Target, a mobile element protein from Bacilli: MIKQLTDQSGILLTDITYIPLNHTWCYLASVYNPVTRRVIAYQLNTQMTKELATNVITQVMAQAVKPQIIHSDMGSQYTSDLFKNTLSKYGIKHSYSRKGQPGDNARIESFHSILKREYVNFQDFKTIHEAIAGIDNYIRWYNSDRISLVA

Starting design, a 64-residue minibinder: QRKDLTSKRGQRLIRAYAKALKEFKETGSEKARREAFRLIKEATKEGFSAFNVAMAARELIAQQ

Predicted complex (target, then binder):
């Protein structure tokens, strides 16, 4: 296994992916621990907003876990003043994926891919509430019960 | 790509996963854990939802 720059204790990854919803899209923001391979926080919204990207950080900070670094890609939601100011307020350093280095965020991208292949691609979500309930059930299973070869 | 769990193959996957998962939970068998993992990967490769297989298997175990 190639060691990723972000495979370190004290780093959490964040990213947003698209989820199909009634012939359109909703957006899932996730925060992922690449060491424990657990989803720490997530939120869905019908709109891609900078608040979606920051709200999951607030959820992390409401828990007993205080990361040293949050890592993201260079999407506009992560370069916004709102996101930068939120991390600064909590004293969290911000790491960006390096240009031309797609593996830096690979662990959370893998989680989003697995979520789609194992569940979302088989759903026909009609409402945001259906998507929230379904993805909540999947993430609970992923974090607690999903069998893997990694201990 | 999407396959229906009511099919004969879907039902066989559910029963096989339930058996492997129950054995792993009851005995800690590493062989059973590897079989459960293999079945989850196989379900996805064959076009089934691994999550839906796992939920159906959990329901089957609960009825025993």
């Amino acid at each position: 296994m190639i060691k990723q720059l972000t495979d370190q204790s004290g780093i959490l990854l964040t990213d947003i992916t698209y989820i199909p919803l009634n012939h359109t899209w909703c957006y899932l923001a996730s925060v992922y621990n690449p060491v424990t391979r657990r989803v720490i926080a997530y939120q869905l919204n019908t709109q891609m907003t900078k608040e979606l990207a920051t709200n999951v950080i607030t959820q992390v900070m409401a828990q007993a876990v205080k990361p040293q670094i949050i890592h993201s890609d260079m999407g506009s939601q992560y370069t916004s003043d709102l996101f930068k100011n939120t991390l600064s307020k909590y004293g969290i350093k911000h790491s960006y994926s390096r240009k031309g280095q797609p593996g830096d965020n690979a662990r959370i991208e893998s989680f989003h891919s697995i979520l789609k292949r194992e569940y979302v691609n088989f759903q026909d979500f009609k409402t945001i509430h259906e998507a929230i309930a379904g993805i909540d059930n999947y993430i609970r299973w992923y974090n607690s019960d999903r069998i893997s070869l990694v201990a | 790509q999407r396959k229906d769990l009511t099919s004969k193959r879907g039902q066989r996957l559910i029963r096989a996963y339930a058996k492997a998962l129950k054995e792993f939970k009851e005995t800690g068998s590493e062989k059973a854990r590897r079989e459960a993992f293999r079945l989850i990967k196989e379900a996805t490769k064959e076009g089934f939802s691994a999550f839906n297989v796992a939920m159906a298997a959990r329901e089957l175990i609960a009825q025993q």

The site was a largely helical surface near the end of the target chain (below, residues numbered above 100 are the target's, and the rest are the binder's). Binder residues S49, A50 and F51, where a loop entered helix 3, hydrogen-bonded to the backbone of E118. F51, A54 and M55 gathered around W141, and R58 formed a salt bridge with D145. Helices 1 and 2 met the stretch from I147 to L149, while R2 and S49 rested against F122. All structures and outcomes described here were computed, and none was tested experimentally. Each variant was made from, and compared with, the best design up to that point, called the template.

With S49M in place, predicted binding was far weaker than for the starting design. The loop serine had bonded to the E118 backbone while lying against F122, and the variant could not be placed on the target with confidence. Methionine lacks the hydroxyl and was probably too long for this junction.

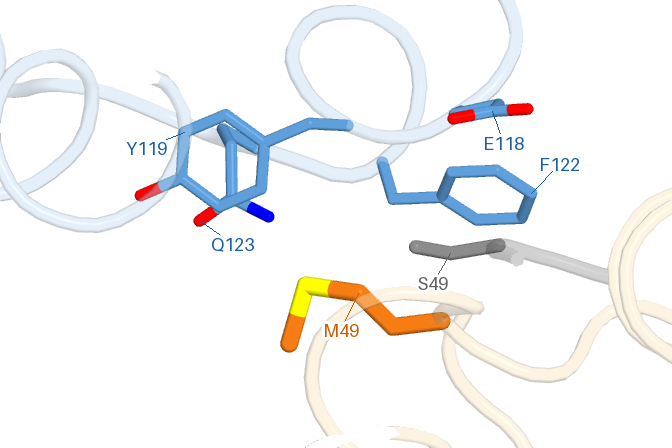
Binder edit S49M near target E118, Y119, F122 and Q123, with the old side chain in gray, the new one in orange and target residues in blue. Here and below, any dashes link polar atoms that lie close in one sampled model; the text follows the consensus of the predictions, so the two can differ.

Following A54E, the binder was predicted to bind far more weakly. The alanine methyl on helix 3 had lain against W141, and with glutamate no reliable binding mode emerged. A larger, charged group was probably hard to accommodate against the indole ring.

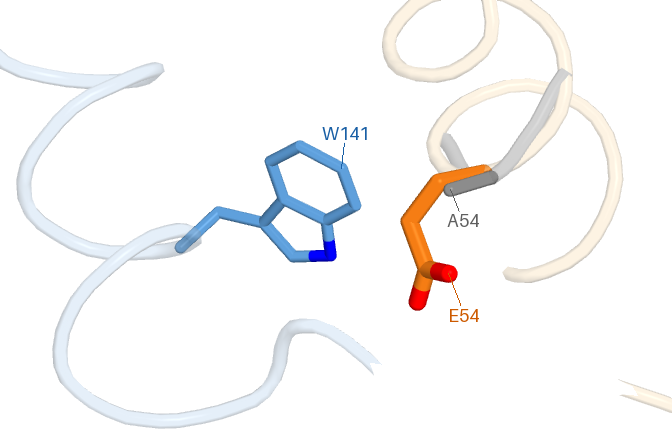
A54E beside target W141.

Under M55D, modelled binding was worse. Methionine had reached from helix 3 to W141, whereas aspartate made no lasting contact with the target. The short, charged side chain presumably could not replace that nonpolar cover.

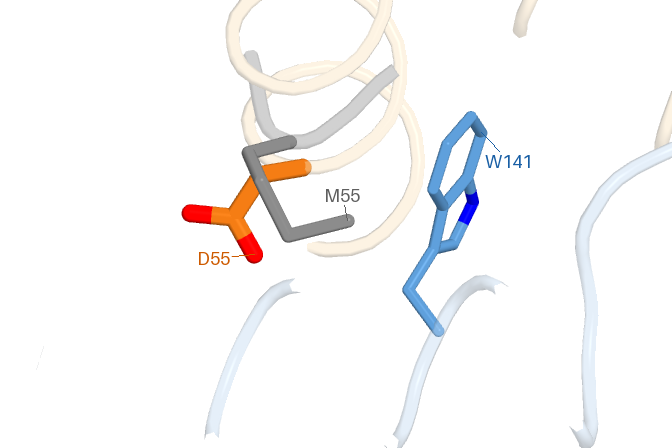
M55D beside target W141.

A54S was a predicted loss for binding. Serine kept the contact with W141 and even added a hydrogen bond to it, which may not have repaid the cost of removing a hydroxyl from water. Both polar replacements thus fell short of alanine, the smaller one by less.

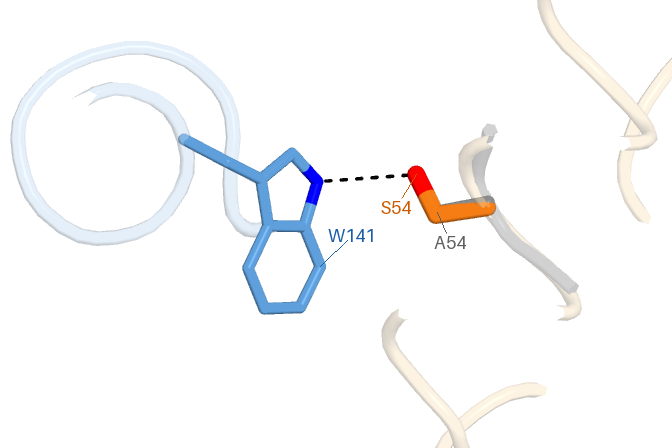
A54S beside target W141.

R2M+K3Y appeared binding-neutral in the prediction and was not kept. In the binder's N-terminal loop, methionine lay against F122 as arginine had, suggesting that this contact did not need a charge. K3 had only grazed F122, and tyrosine found no stable partner. Elsewhere, R33 gained contact with L149.

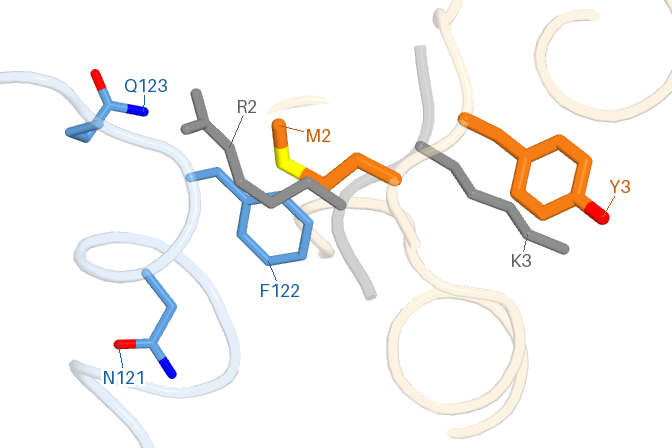
R2M+K3Y near target N121, F122 and Q123.

With G47N in place, predicted binding was stronger than for the starting design, and this variant became the template. The loop residue only brushed F122, whether glycine or asparagine. R33 gained contact with L149, but it had done so in the preceding variant without benefit, so the contacts did not explain the gain.

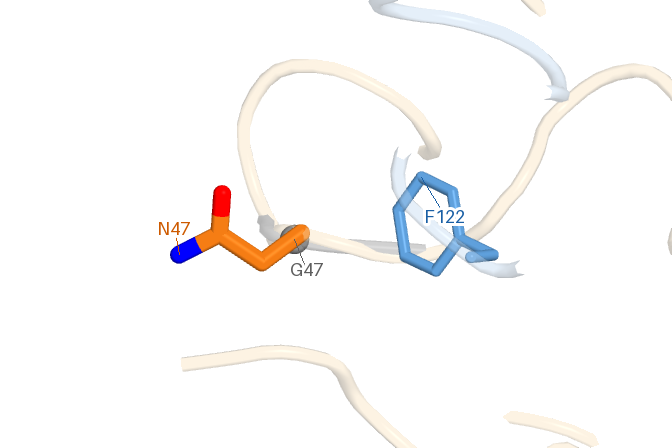
G47N near target F122.

Following R33M+S49D, the binder was expected to bind far more weakly. On helix 2, methionine touched I147 and L149 but lost the hydrogen bonds that arginine had made to the backbone of S148 and L149. Aspartate stayed against F122 without serine's bond to E118, and both L21 and A36 lost contact with I147. Neither new side chain normally donates hydrogen bonds, which may explain the decline, although the shares of the two edits could not be separated.

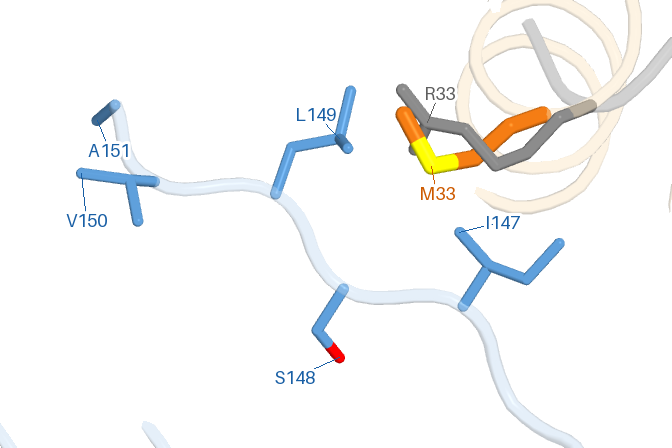
R33M beside the target stretch from I147 to A151.

Under R34F+F37V, computed binding was essentially unaffected, and the template was retained. On helix 2, F34 settled against L149, which arginine had scarcely reached, and the smaller V37 still met I147, S148 and L149. R33 shifted its packing from L149 to I147. Either the ring at position 37 was dispensable or the new ring at 34 compensated for it.

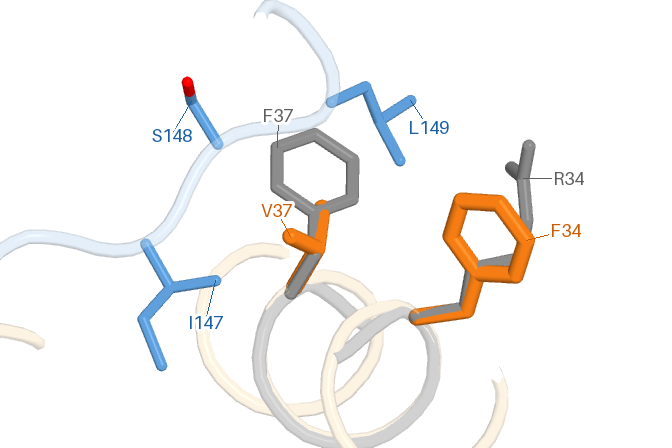
R34F+F37V beside target I147, S148 and L149.

Q11K+L21A was predicted to be binding-neutral and was not carried forward. Both edits lay in helix 1, where position 11 had no persistent target contact with either residue. Shortening L21 left only a glancing contact with I147, suggesting that the leucine's packing there had contributed little.

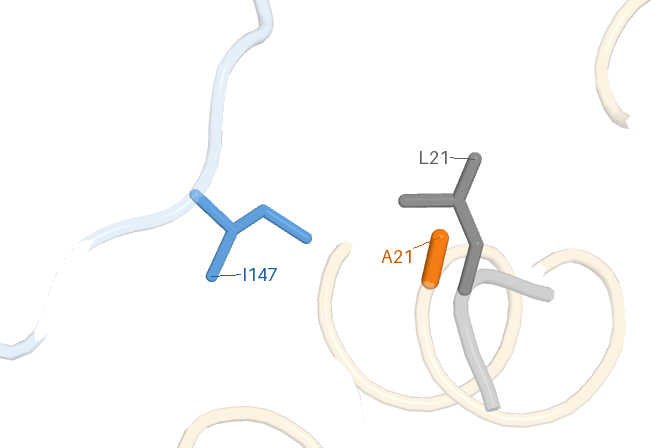
L21A near target I147.

I40L helped predicted binding and joined G47N in the template. Both isomers reached from helix 2 to W141, so the gain involved no new partner. Leucine branches farther from the backbone and generally suits helices better, and it may have fitted the ring more closely or steadied the helix.

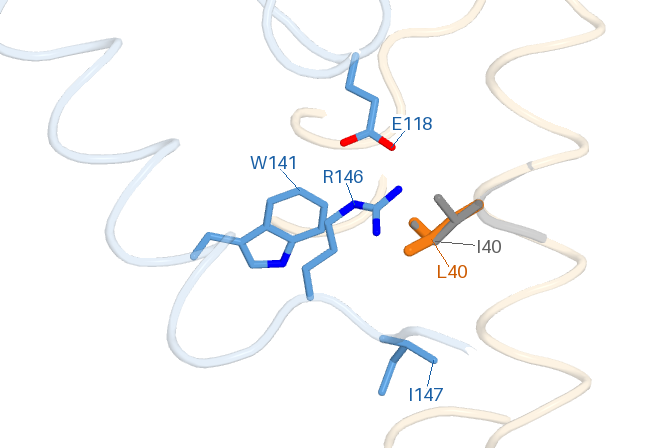
I40L among target E118, W141, R146 and I147.

With K8P in place, modelled binding was about the same as for the template, which was kept. Neither residue at this helix 1 position engaged the target consistently. R2 lost a hydrogen bond to the N121 backbone, apparently at little cost.

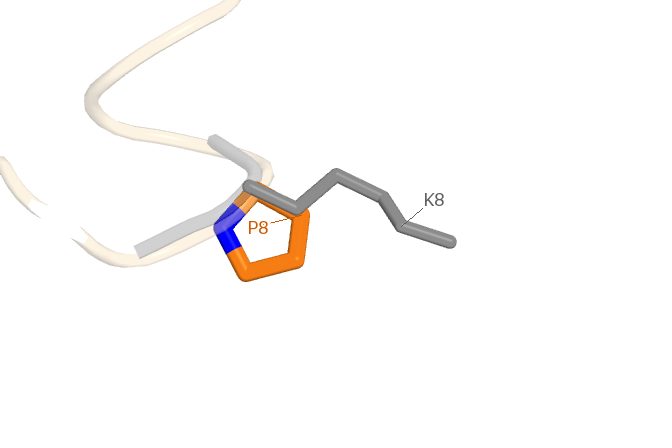
K8P, with no target residue close enough to be drawn.

Following L21F+F37E, the binder was predicted to bind more strongly, and both edits entered the template. Position 21 exchanged I147 for D145 and L149, while position 37 gave up I147 and S148 and kept only L149. Y17 also gained L149, F24 moved from I147 to S148 and L149, A36 left I147, and R33 lost its bond to the S148 backbone. Packing on this side thus shifted from I147 to L149, now surrounded by aromatic residues of helix 1. That enclosure plausibly explained the gain, but neither edit was tested alone.

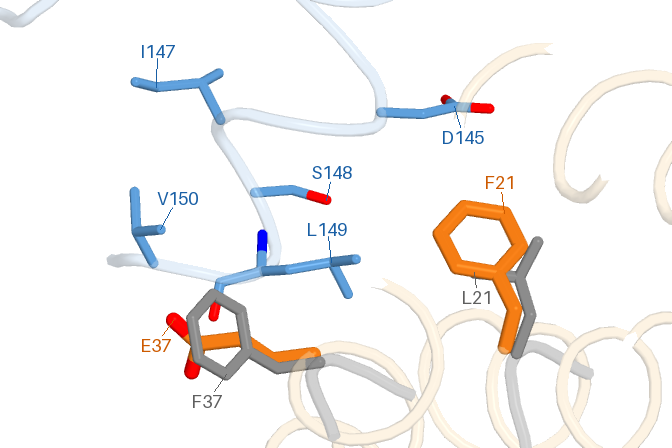
L21F+F37E near target D145, I147, S148 and L149.

Under L40Q, predicted binding was worse. Glutamine gave up leucine's contact with W141 and instead lay against I147, hydrogen-bonding to its backbone. F21 and F24 also met I147, and R33 regained its bond to S148, while Y17 and F21 lost L149 and F24 lost S148. The polar residue seemed both to uncover part of the tryptophan and to undo much of the arrangement around L149.

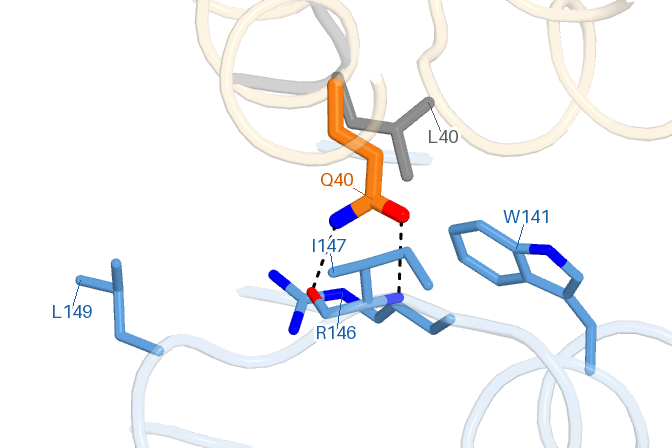
L40Q among target W141, R146, I147 and L149.

K3L+F51L was a large loss for computed binding. Leucine at 51 still touched Y119, N137, Y138 and W141, but the main-chain hydrogen bond with E118 disappeared. Position 3 lost its marginal contact with F122. A new salt bridge from E37 to R146, and contacts of L40 with R146 and T44 with E118, did not compensate. F51L was the likelier cause, since it removed a ring from an aromatic pocket, although it was not tested separately.

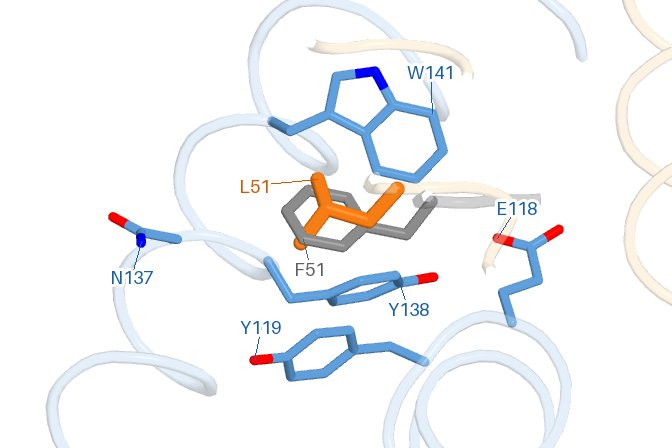
F51L among target E118, Y119, N137, Y138 and W141.

A50L hurt predicted binding severely. Leucine preserved both the main-chain bond and the packing with E118, but the binder shifted on the target. Y17 and F21 lost L149 and F24 lost S148, while F21 met I147 and K25 formed a salt bridge with D145. Extra bulk at the start of helix 3 probably pushed the binder out of its closer fit.

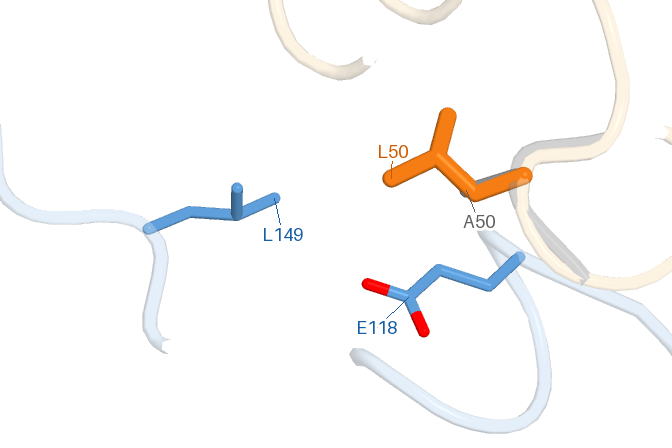
A50L with target E118 and L149.

With F51V in place, predicted binding was far weaker than for the template. Phenylalanine had nestled among Y119, N137, Y138 and W141 with its backbone bonded to E118, whereas valine gave no dependable placement on the target. The short, branched side chain probably left the pocket underfilled, consistent with the result for the variant containing F51L.

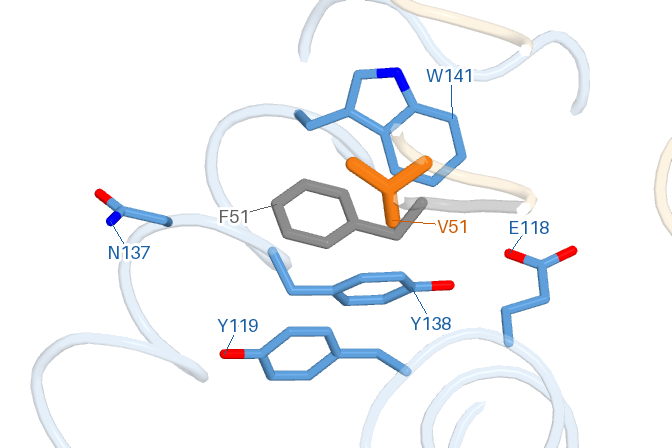
F51V among target E118, Y119, N137, Y138 and W141.

The best design carried L21F+F37E+I40L+G47N, had a confidently modelled interface and was predicted to bind far better than the starting design: QRKDLTSKRGQRLIRAYAKAFKEFKETGSEKARREAERLLKEATKENFSAFNVAMAARELIAQQ

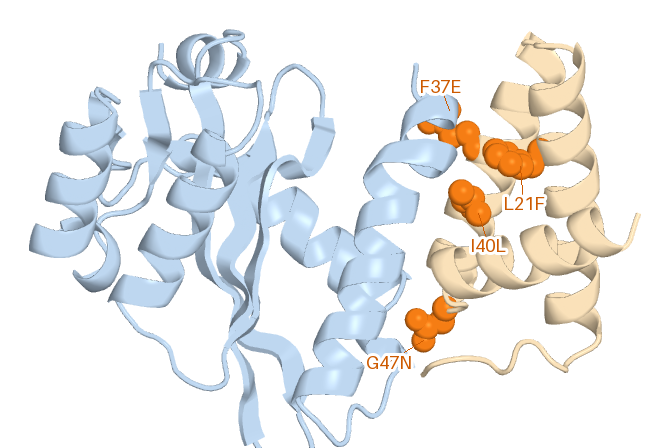
The final complex, with the target in pale blue, the binder in pale orange and side chains that differ from the start as orange spheres.

Overall, the predictions favored a binder anchored on the target's E118 backbone and the aromatic surface around W141. This called for serine at binder position 49 to donate a hydrogen bond, small alanines at 50 and 54, and phenylalanine at 51 to fill the pocket. Leucine at 40 and methionine at 55 supplied nonpolar cover for W141. The salt bridge from R58 to D145 was present in the first and final designs, but its importance was not tested.

At the neighboring patch, the predictions favored aromatic residues at 17, 21 and 24 around target L149, an arrangement obtained with F21 and E37 together, with R33 bonded to the target backbone. Asparagine was preferred to glycine at 47 for reasons that remained unclear, and variants edited at 2, 8 and 11 made little difference. The changes to avoid were bulk at 50, replacement of the hydroxyl at 49, smaller aliphatic residues at 51, and polar or charged residues facing W141 from 40, 54 or 55, even when they offered a new hydrogen bond.